The surface this nanobody covers, on an HTH hxlR-type domain-containing protein from Methanobacteriaceae, is mostly helical, with hydrophobic and charged side chains on the helices and a few loop residues alongside. All structures and outcomes described here come from computational prediction, not from measurement.

Target sequence: MVEKFIIKQCPIELTMKLINKKWVIQLIRDMFFGASRFNEFKENKPNLSNKVLSNCLKEMEHNNLIKKIVDEEDSTNIEYKLTEKGLALNKILYELAMFSLNMDVDNEYYSKEDKIQIEKIFRNQLMK

Starting nanobody: QWQLVESGGGLVQAGGSLRLSCTASGFTISYKLFGWYRQTAGNEREWVAFINYGGSTVYADSVKGRFTISRDNAKNTVYLQMNSLKPEDTAVYYCATNNVFTLRPDSWGQGTPVTVSS

The two are predicted to dock like this:
Amino acid sequence: MVEKFIIKQCPIELTMKLINKKWVIQLIRDMFFGASRFNEFKENKPNLSNKVLSNCLKEMEHNNLIKKIVDEEDSTNIEYKLTEKGLALNKILYELAMFSLNMDVDNEYYSKEDKIQIEKIFRNQLMK
Amino acid sequence: QWQLVESGGGLVQAGGSLRLSCTASGFTISYKLFGWYRQTAGNEREWVAFINYGGSTVYADSVKGRFTISRDNAKNTVYLQMNSLKPEDTAVYYCATNNVFTLRPDSWGQGTPVTVSS
């Protein structure tokens, strides 16, 4: 197995190793929007199975993007919160949103009023 | 069968206050983002206020400082407290669940009319 090396030259590729996986960015976005519980993450994601979500959260915890918080008095009361490392993705998510929002002058996805609303909400939730 | 029902609209003098309610049935609001929107005749609906899963709020500039969105998950209800009302606030007000992907409404109530007289 000589082909497996530790090769991390580009900082963008190091970041992609953490976030270029199905659901990871979407879950981080949801956490910035105040979601912390398993059922909240499943909202509006009909193709996200419980097994896939559980595995994704475990991997994100392993990568220190999130932490699992269990209530000492109620072991079924489980929350997932962004760590300091996970919170540091805020500007990346903001710029991803702003790129799509402004990519075309005649964007049929967003009216001028939509752009004002969406920018204001994303700025509030991500750039406090 | 889930639905959103707005209430609390009516006729009010300029400078007055109203509290709108949006009660959900058939689903729990604790897993939903919400917005308040309003629409005048002949115009597109206008976003007014947003509230996230945890109660964090954002407002359109035209209502900031006068309107307050809040949620009471125990009562399955979202509120819009409207103070210092102006004639330009006259509209039909809609509560809606928001899609976290687009921040646009994906489900609407029937609307509650508000008229602010001079």

Residues are numbered sequentially along each chain, not by an antibody scheme. The binder's CDR2 and CDR3 meet around target F33 and I121, CDR1 lies against target N39, E40 and E43, and framework residues reach target Q117 and K120. Each design is compared with the parent sequence, meaning the best one so far.

## Design 1: F50N

F50N ranks far worse than the starting nanobody. In the parent, this CDR2 phenylalanine rests against target F33 and I121, whereas the mutant cannot be placed reliably on the target. A small polar amide is probably a poor substitute for a ring between hydrophobic side chains.

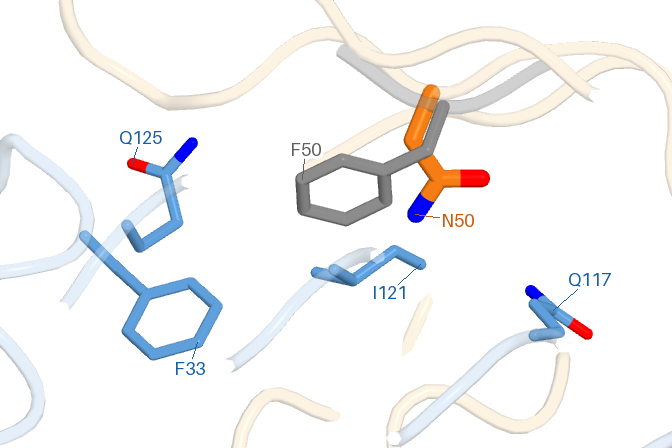
F50N beside target F33, Q117, I121 and Q125, with the old side chain in gray, the new one in orange and target residues in blue. The close-ups each come from a single predicted structure, whose polar contacts are dashed; some don't hold up in repeat predictions, and the text doesn't count them.

## Design 2: N52E

N52E is predicted to be severely damaging. The CDR2 asparagine fits against target F33 and Q125, hydrogen bonding to the F33 backbone and to Q125. No dependable complex emerges with glutamate, which is longer, charged and unable to donate a side-chain hydrogen bond. Any of those differences could be responsible.

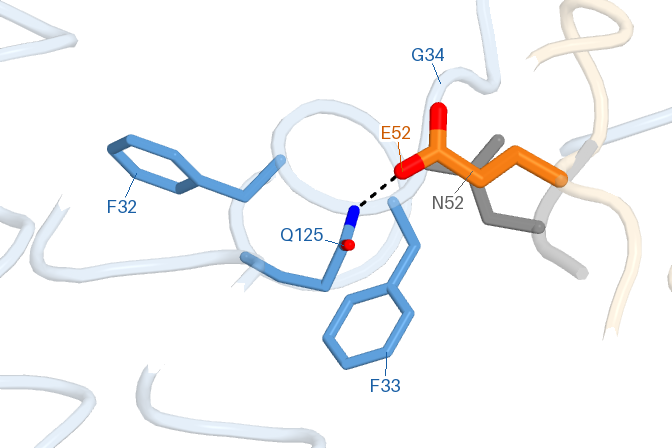
N52E with target F32, F33, G34 and Q125.

## Design 3: F50N+T102R+L103M

The combination F50N+T102R+L103M ranks far worse, and its binding mode is uncertain. In the parent's CDR3, T102 only grazes target I118, while L103 nestles among target F33, I118, I121 and F122. F50N was very damaging alone, so this says little about the other two mutations.

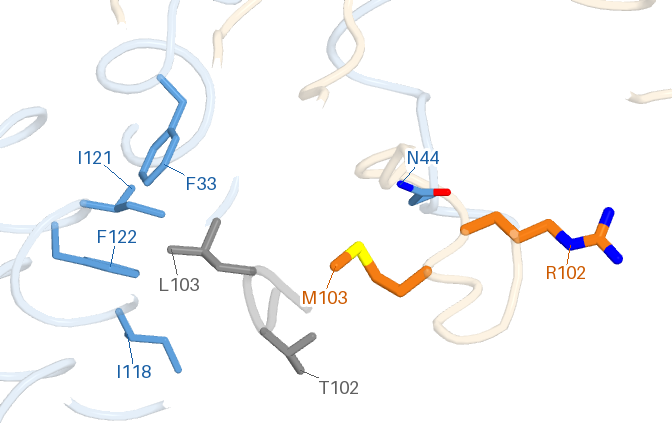
L103M and T102R, laid onto the parent's pose, near target F33, N44, I118, I121 and F122.

## Design 4: Y31F+Y53R+F101S

Y31F+Y53R+F101S is predicted to be tolerated, with no gain, so the parent stays. In CDR1, F31 keeps the contact with target E40 but gives up N39 and E43. In CDR3, S101 hardly reaches target R29, where the ring used to lie. In CDR2, R53 stops packing against target F33 but still covers G34 and A35. Its hydrogen bond to target F33 runs between backbones, which may be why it survives such a different side chain.

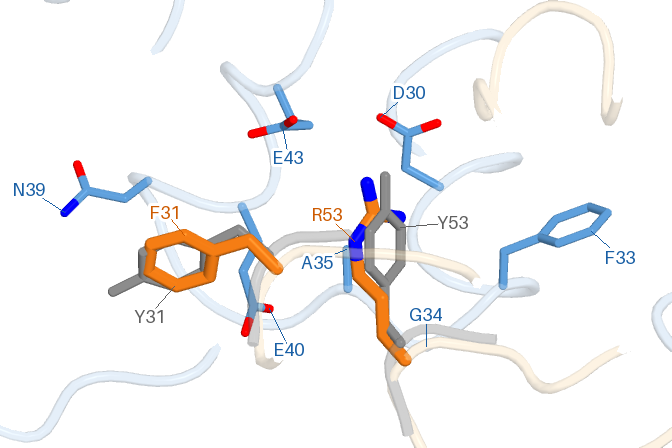
Y53R and Y31F with target F33, G34, A35, N39, E40 and E43.

## Design 5: K32G+N52W+F101W

With K32G+N52W+F101W, the design ranks far worse and has no trustworthy placement. Glycine cannot make the salt bridge from CDR1 K32 to target E43. Tryptophans replace both binder N52, with its hydrogen bonds, and F101, which leans on target R29. Crowding at position 52 is plausible, but the three effects cannot be separated.

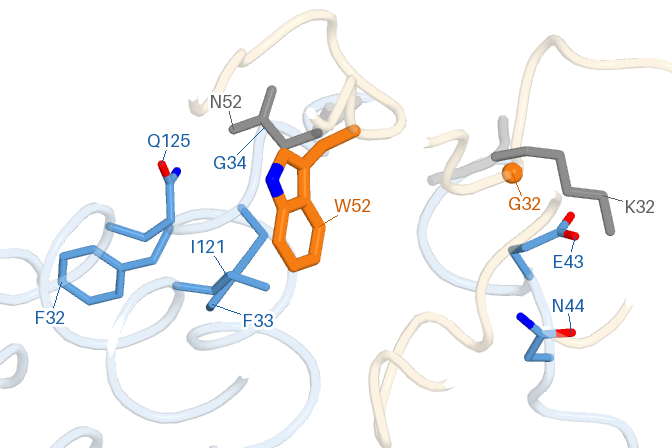
N52W and K32G near target F33, G34, E43, N44 and Q125.

## Design 6: S30Q+Y31D+V58W

S30Q+Y31D+V58W ranks worse than the parent sequence. In CDR1, position 30 remains marginal, while D31 loses target N39 and brings a negative charge near target E43. In CDR2, W58 keeps valine's contacts with target K120 and N124 but loses I121.

Hydrogen bonds from binder Y37 to target Q117 and from binder S56 to target Q125 also disappear, as does the packing of binder N52 against Q125. The bulky tryptophan may shift this side of the interface, although it is not tested alone.

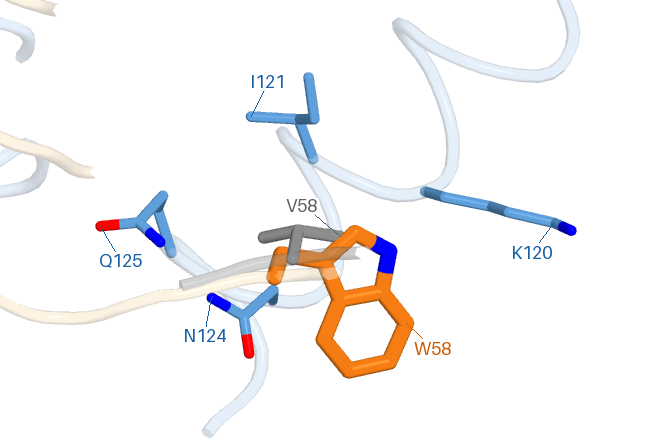
V58W beside target K120, I121, N124 and Q125.

## Design 7: N52S+L103R+R104N

Heavy damage is predicted for N52S+L103R+R104N, with no convincing complex to inspect. Serine shortens the hydrogen-bonding side chain at binder position 52, and arginine puts a charge where L103 had hydrophobic neighbors. Either could be costly. Binder R104 only brushes target Y109 and D114 in the parent, but its replacement may contribute too.

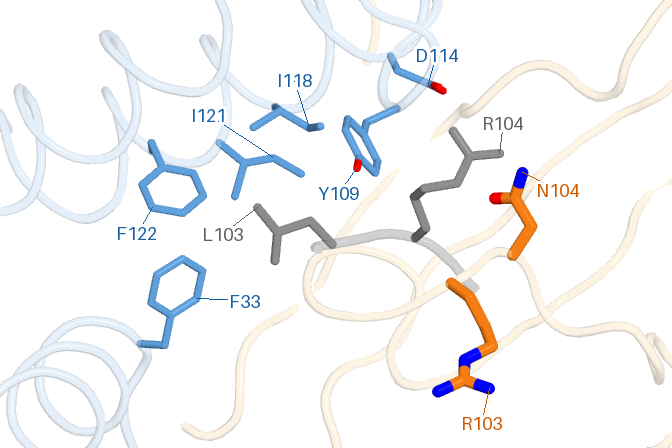
L103R and R104N, laid onto the parent's pose, with target F33, Y109, D114, I118, I121 and F122.

## Design 8: R104K

R104K ranks better and is carried forward as the new parent sequence. Where arginine made only glancing contact, this CDR3 lysine lies against target Y109, Y110 and D114, forms a salt bridge with D114 and hydrogen bonds to the Y109 backbone. The charge is unchanged, so the gain probably comes from fit, with lysine's compact tip suiting the site better than a broad guanidinium group.

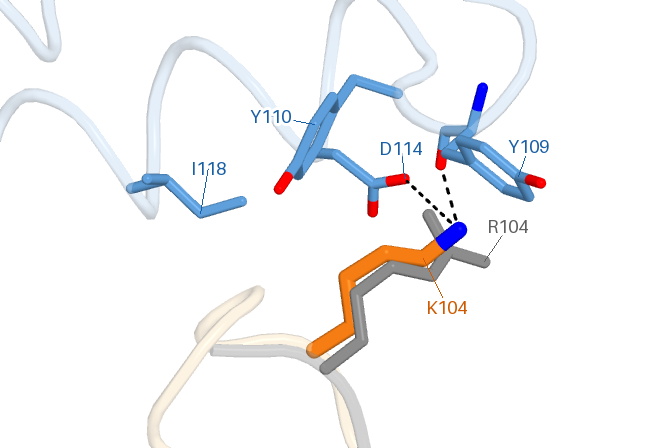
R104K with target Y109, Y110, D114 and I118.

## Design 9: F101N

F101N is predicted to be advantageous, and it joins R104K in the parent sequence. Before the mutation, the CDR3 ring lies across target R29, N44 and K45, all polar or charged. Asparagine instead hydrogen bonds to target R29 and the N44 backbone. This patch seems to reward a well-placed polar partner more than hydrophobic cover.

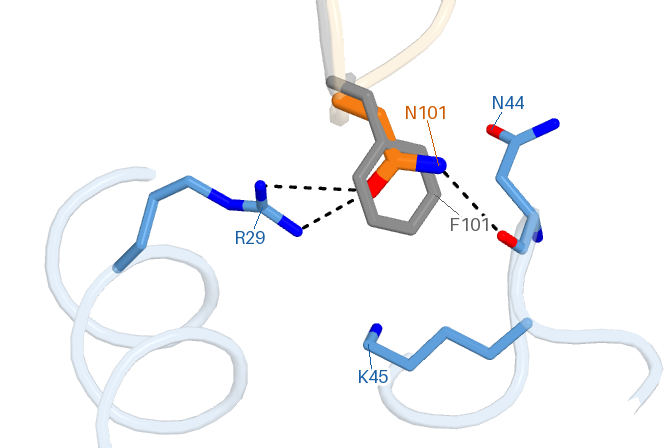
F101N beside target R29, N44 and K45.

## Design 10: Y31T

Y31T leaves the ranking about the same and is not kept. Both side chains sit against target N39 and E40, but tyrosine hydrogen bonds to N39 and threonine to target E43. It looks like an even trade.

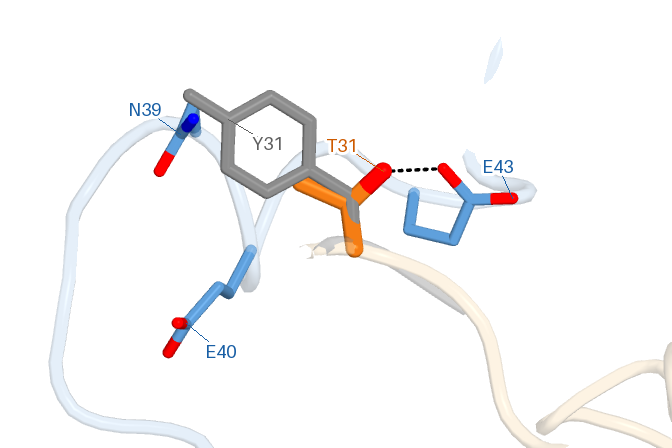
Y31T with target N39, E40 and E43.

## Design 11: F50I

The F50I design ranks far worse. Isoleucine still touches target I121 but no longer reaches F33. Packing is also lost between binder N52 and target Q125, and between binder K104 and target D114, though binder N99 gains a hydrogen bond to target N44. Taken with F50N, this suggests that hydrophobicity alone is insufficient and that the ring's reach and shape matter.

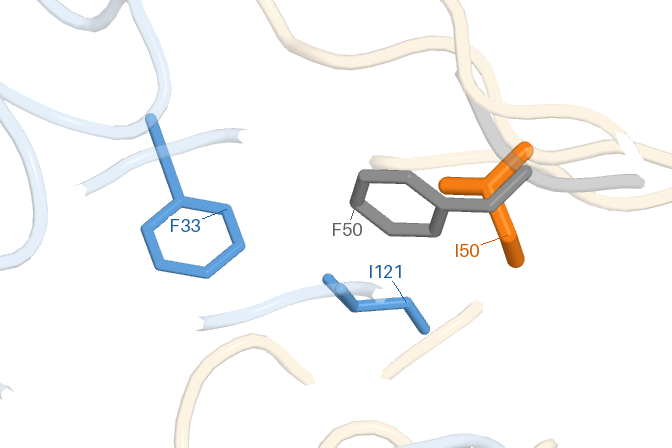
F50I beside target F33 and I121.

## Design 12: L103N

L103N is predicted to be highly damaging. Asparagine stays against target I118 and F122 but loses F33 and I121, and the binder's neighboring K104 stops packing against target D114. Leucine and asparagine are similarly branched, so the likely problem is a polar amide in a hydrophobic pocket.

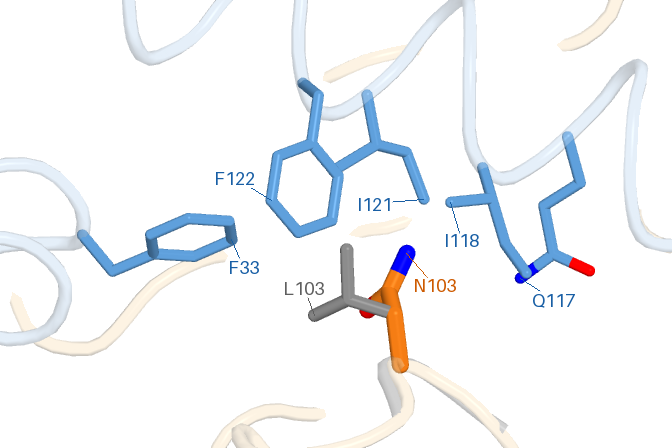
L103N among target F33, Q117, I118, I121 and F122.

## Design 13: Y31T+G54A+N98L

Y31T+G54A+N98L ranks better and becomes the parent sequence. Binder T31 again trades a hydrogen bond with target N39 for one with E43. In CDR2, A54 settles against target G34, which glycine scarcely reached, and binder F50 gains contact with target Q125. CDR3 position 98 stays on the fringe, near target Q117 before and N44 after, so its contacts explain little.

Y31T alone was neutral, which points to G54A, N98L or an interplay among the three, without singling one out.

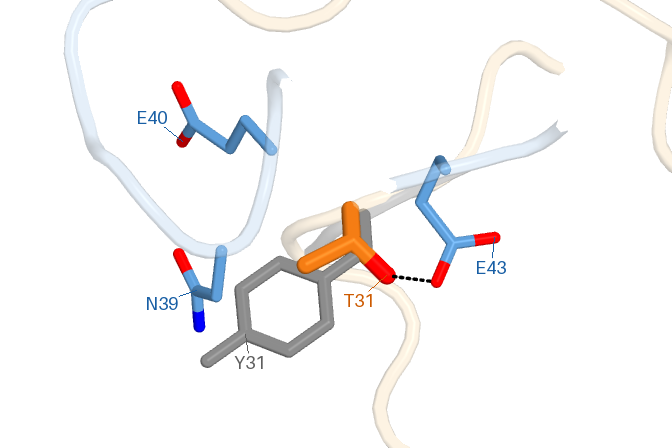
The Y31T mutation of this design, with target N39, E40 and E43.

## Design 14: S30H

S30H is predicted to be tolerated, ranking about level with the parent, which is retained. The CDR1 serine just skims target E40, while histidine hydrogen bonds to target N39. A bond at the rim may bring little because water competes for the same groups.

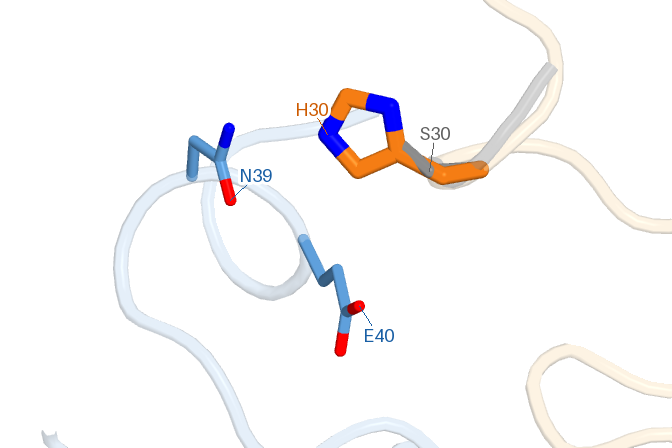
S30H near target N39 and E40.

## Design 15: T31D

T31D makes no appreciable difference to the ranking and is not adopted. Aspartate keeps contact with target E40, loses N39, and replaces the hydrogen bond to target E43 with a close approach of like charges. Binder E44 also comes near target E113, and binder F50 loses its packing against target F33. These changes look unfavorable, so the contacts do not explain the neutral result.

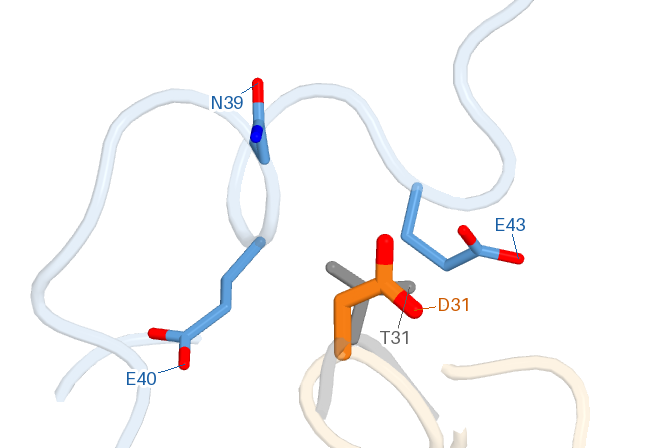
T31D beside target N39, E40 and E43.

## The best design and what the target wants

Design 13 is the best overall, carrying Y31T+G54A+N98L+F101N+R104K. It ranks far better than the starting nanobody, and its interface is predicted with confidence.

Final sequence: QWQLVESGGGLVQAGGSLRLSCTASGFTISTKLFGWYRQTAGNEREWVAFINYAGSTVYADSVKGRFTISRDNAKNTVYLQMNSLKPEDTAVYYCATLNVNTLKPDSWGQGTPVTVSS

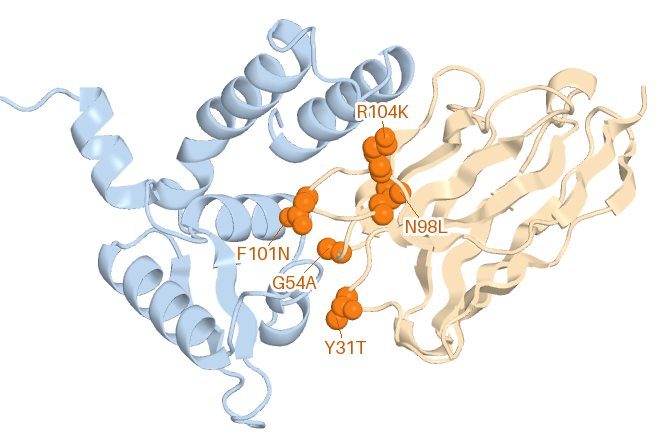
The final complex, with the target in pale blue, the binder in pale orange and side chains that differ from the start as orange spheres.

The predictions favor a hydrophobic center over target F33, I118, I121 and F122, supplied by an aromatic F50 and an aliphatic L103 on the binder. Beside it they favor a small neutral amide, binder N52, hydrogen bonded to target Q125 and the F33 backbone. The framework's Y37, W47 and D61 add contacts around target Q117 and K120, but are never varied.

Around that center, the preference is for polar groups that fit: lysine at binder position 104 for target D114 and the Y109 backbone, and asparagine at 101 for target R29 and the N44 backbone. Binder positions 30, 31 and 53 appear permissive, while A54 and L98 are supported only as part of a combination.

The changes to avoid, by these predictions, are losing the ring at binder position 50, putting glutamate at 52 and making 103 polar. Other replacements at 52, tryptophan at 58 and removal of the binder's K32 salt bridge also deserve caution, though each appears only alongside other mutations.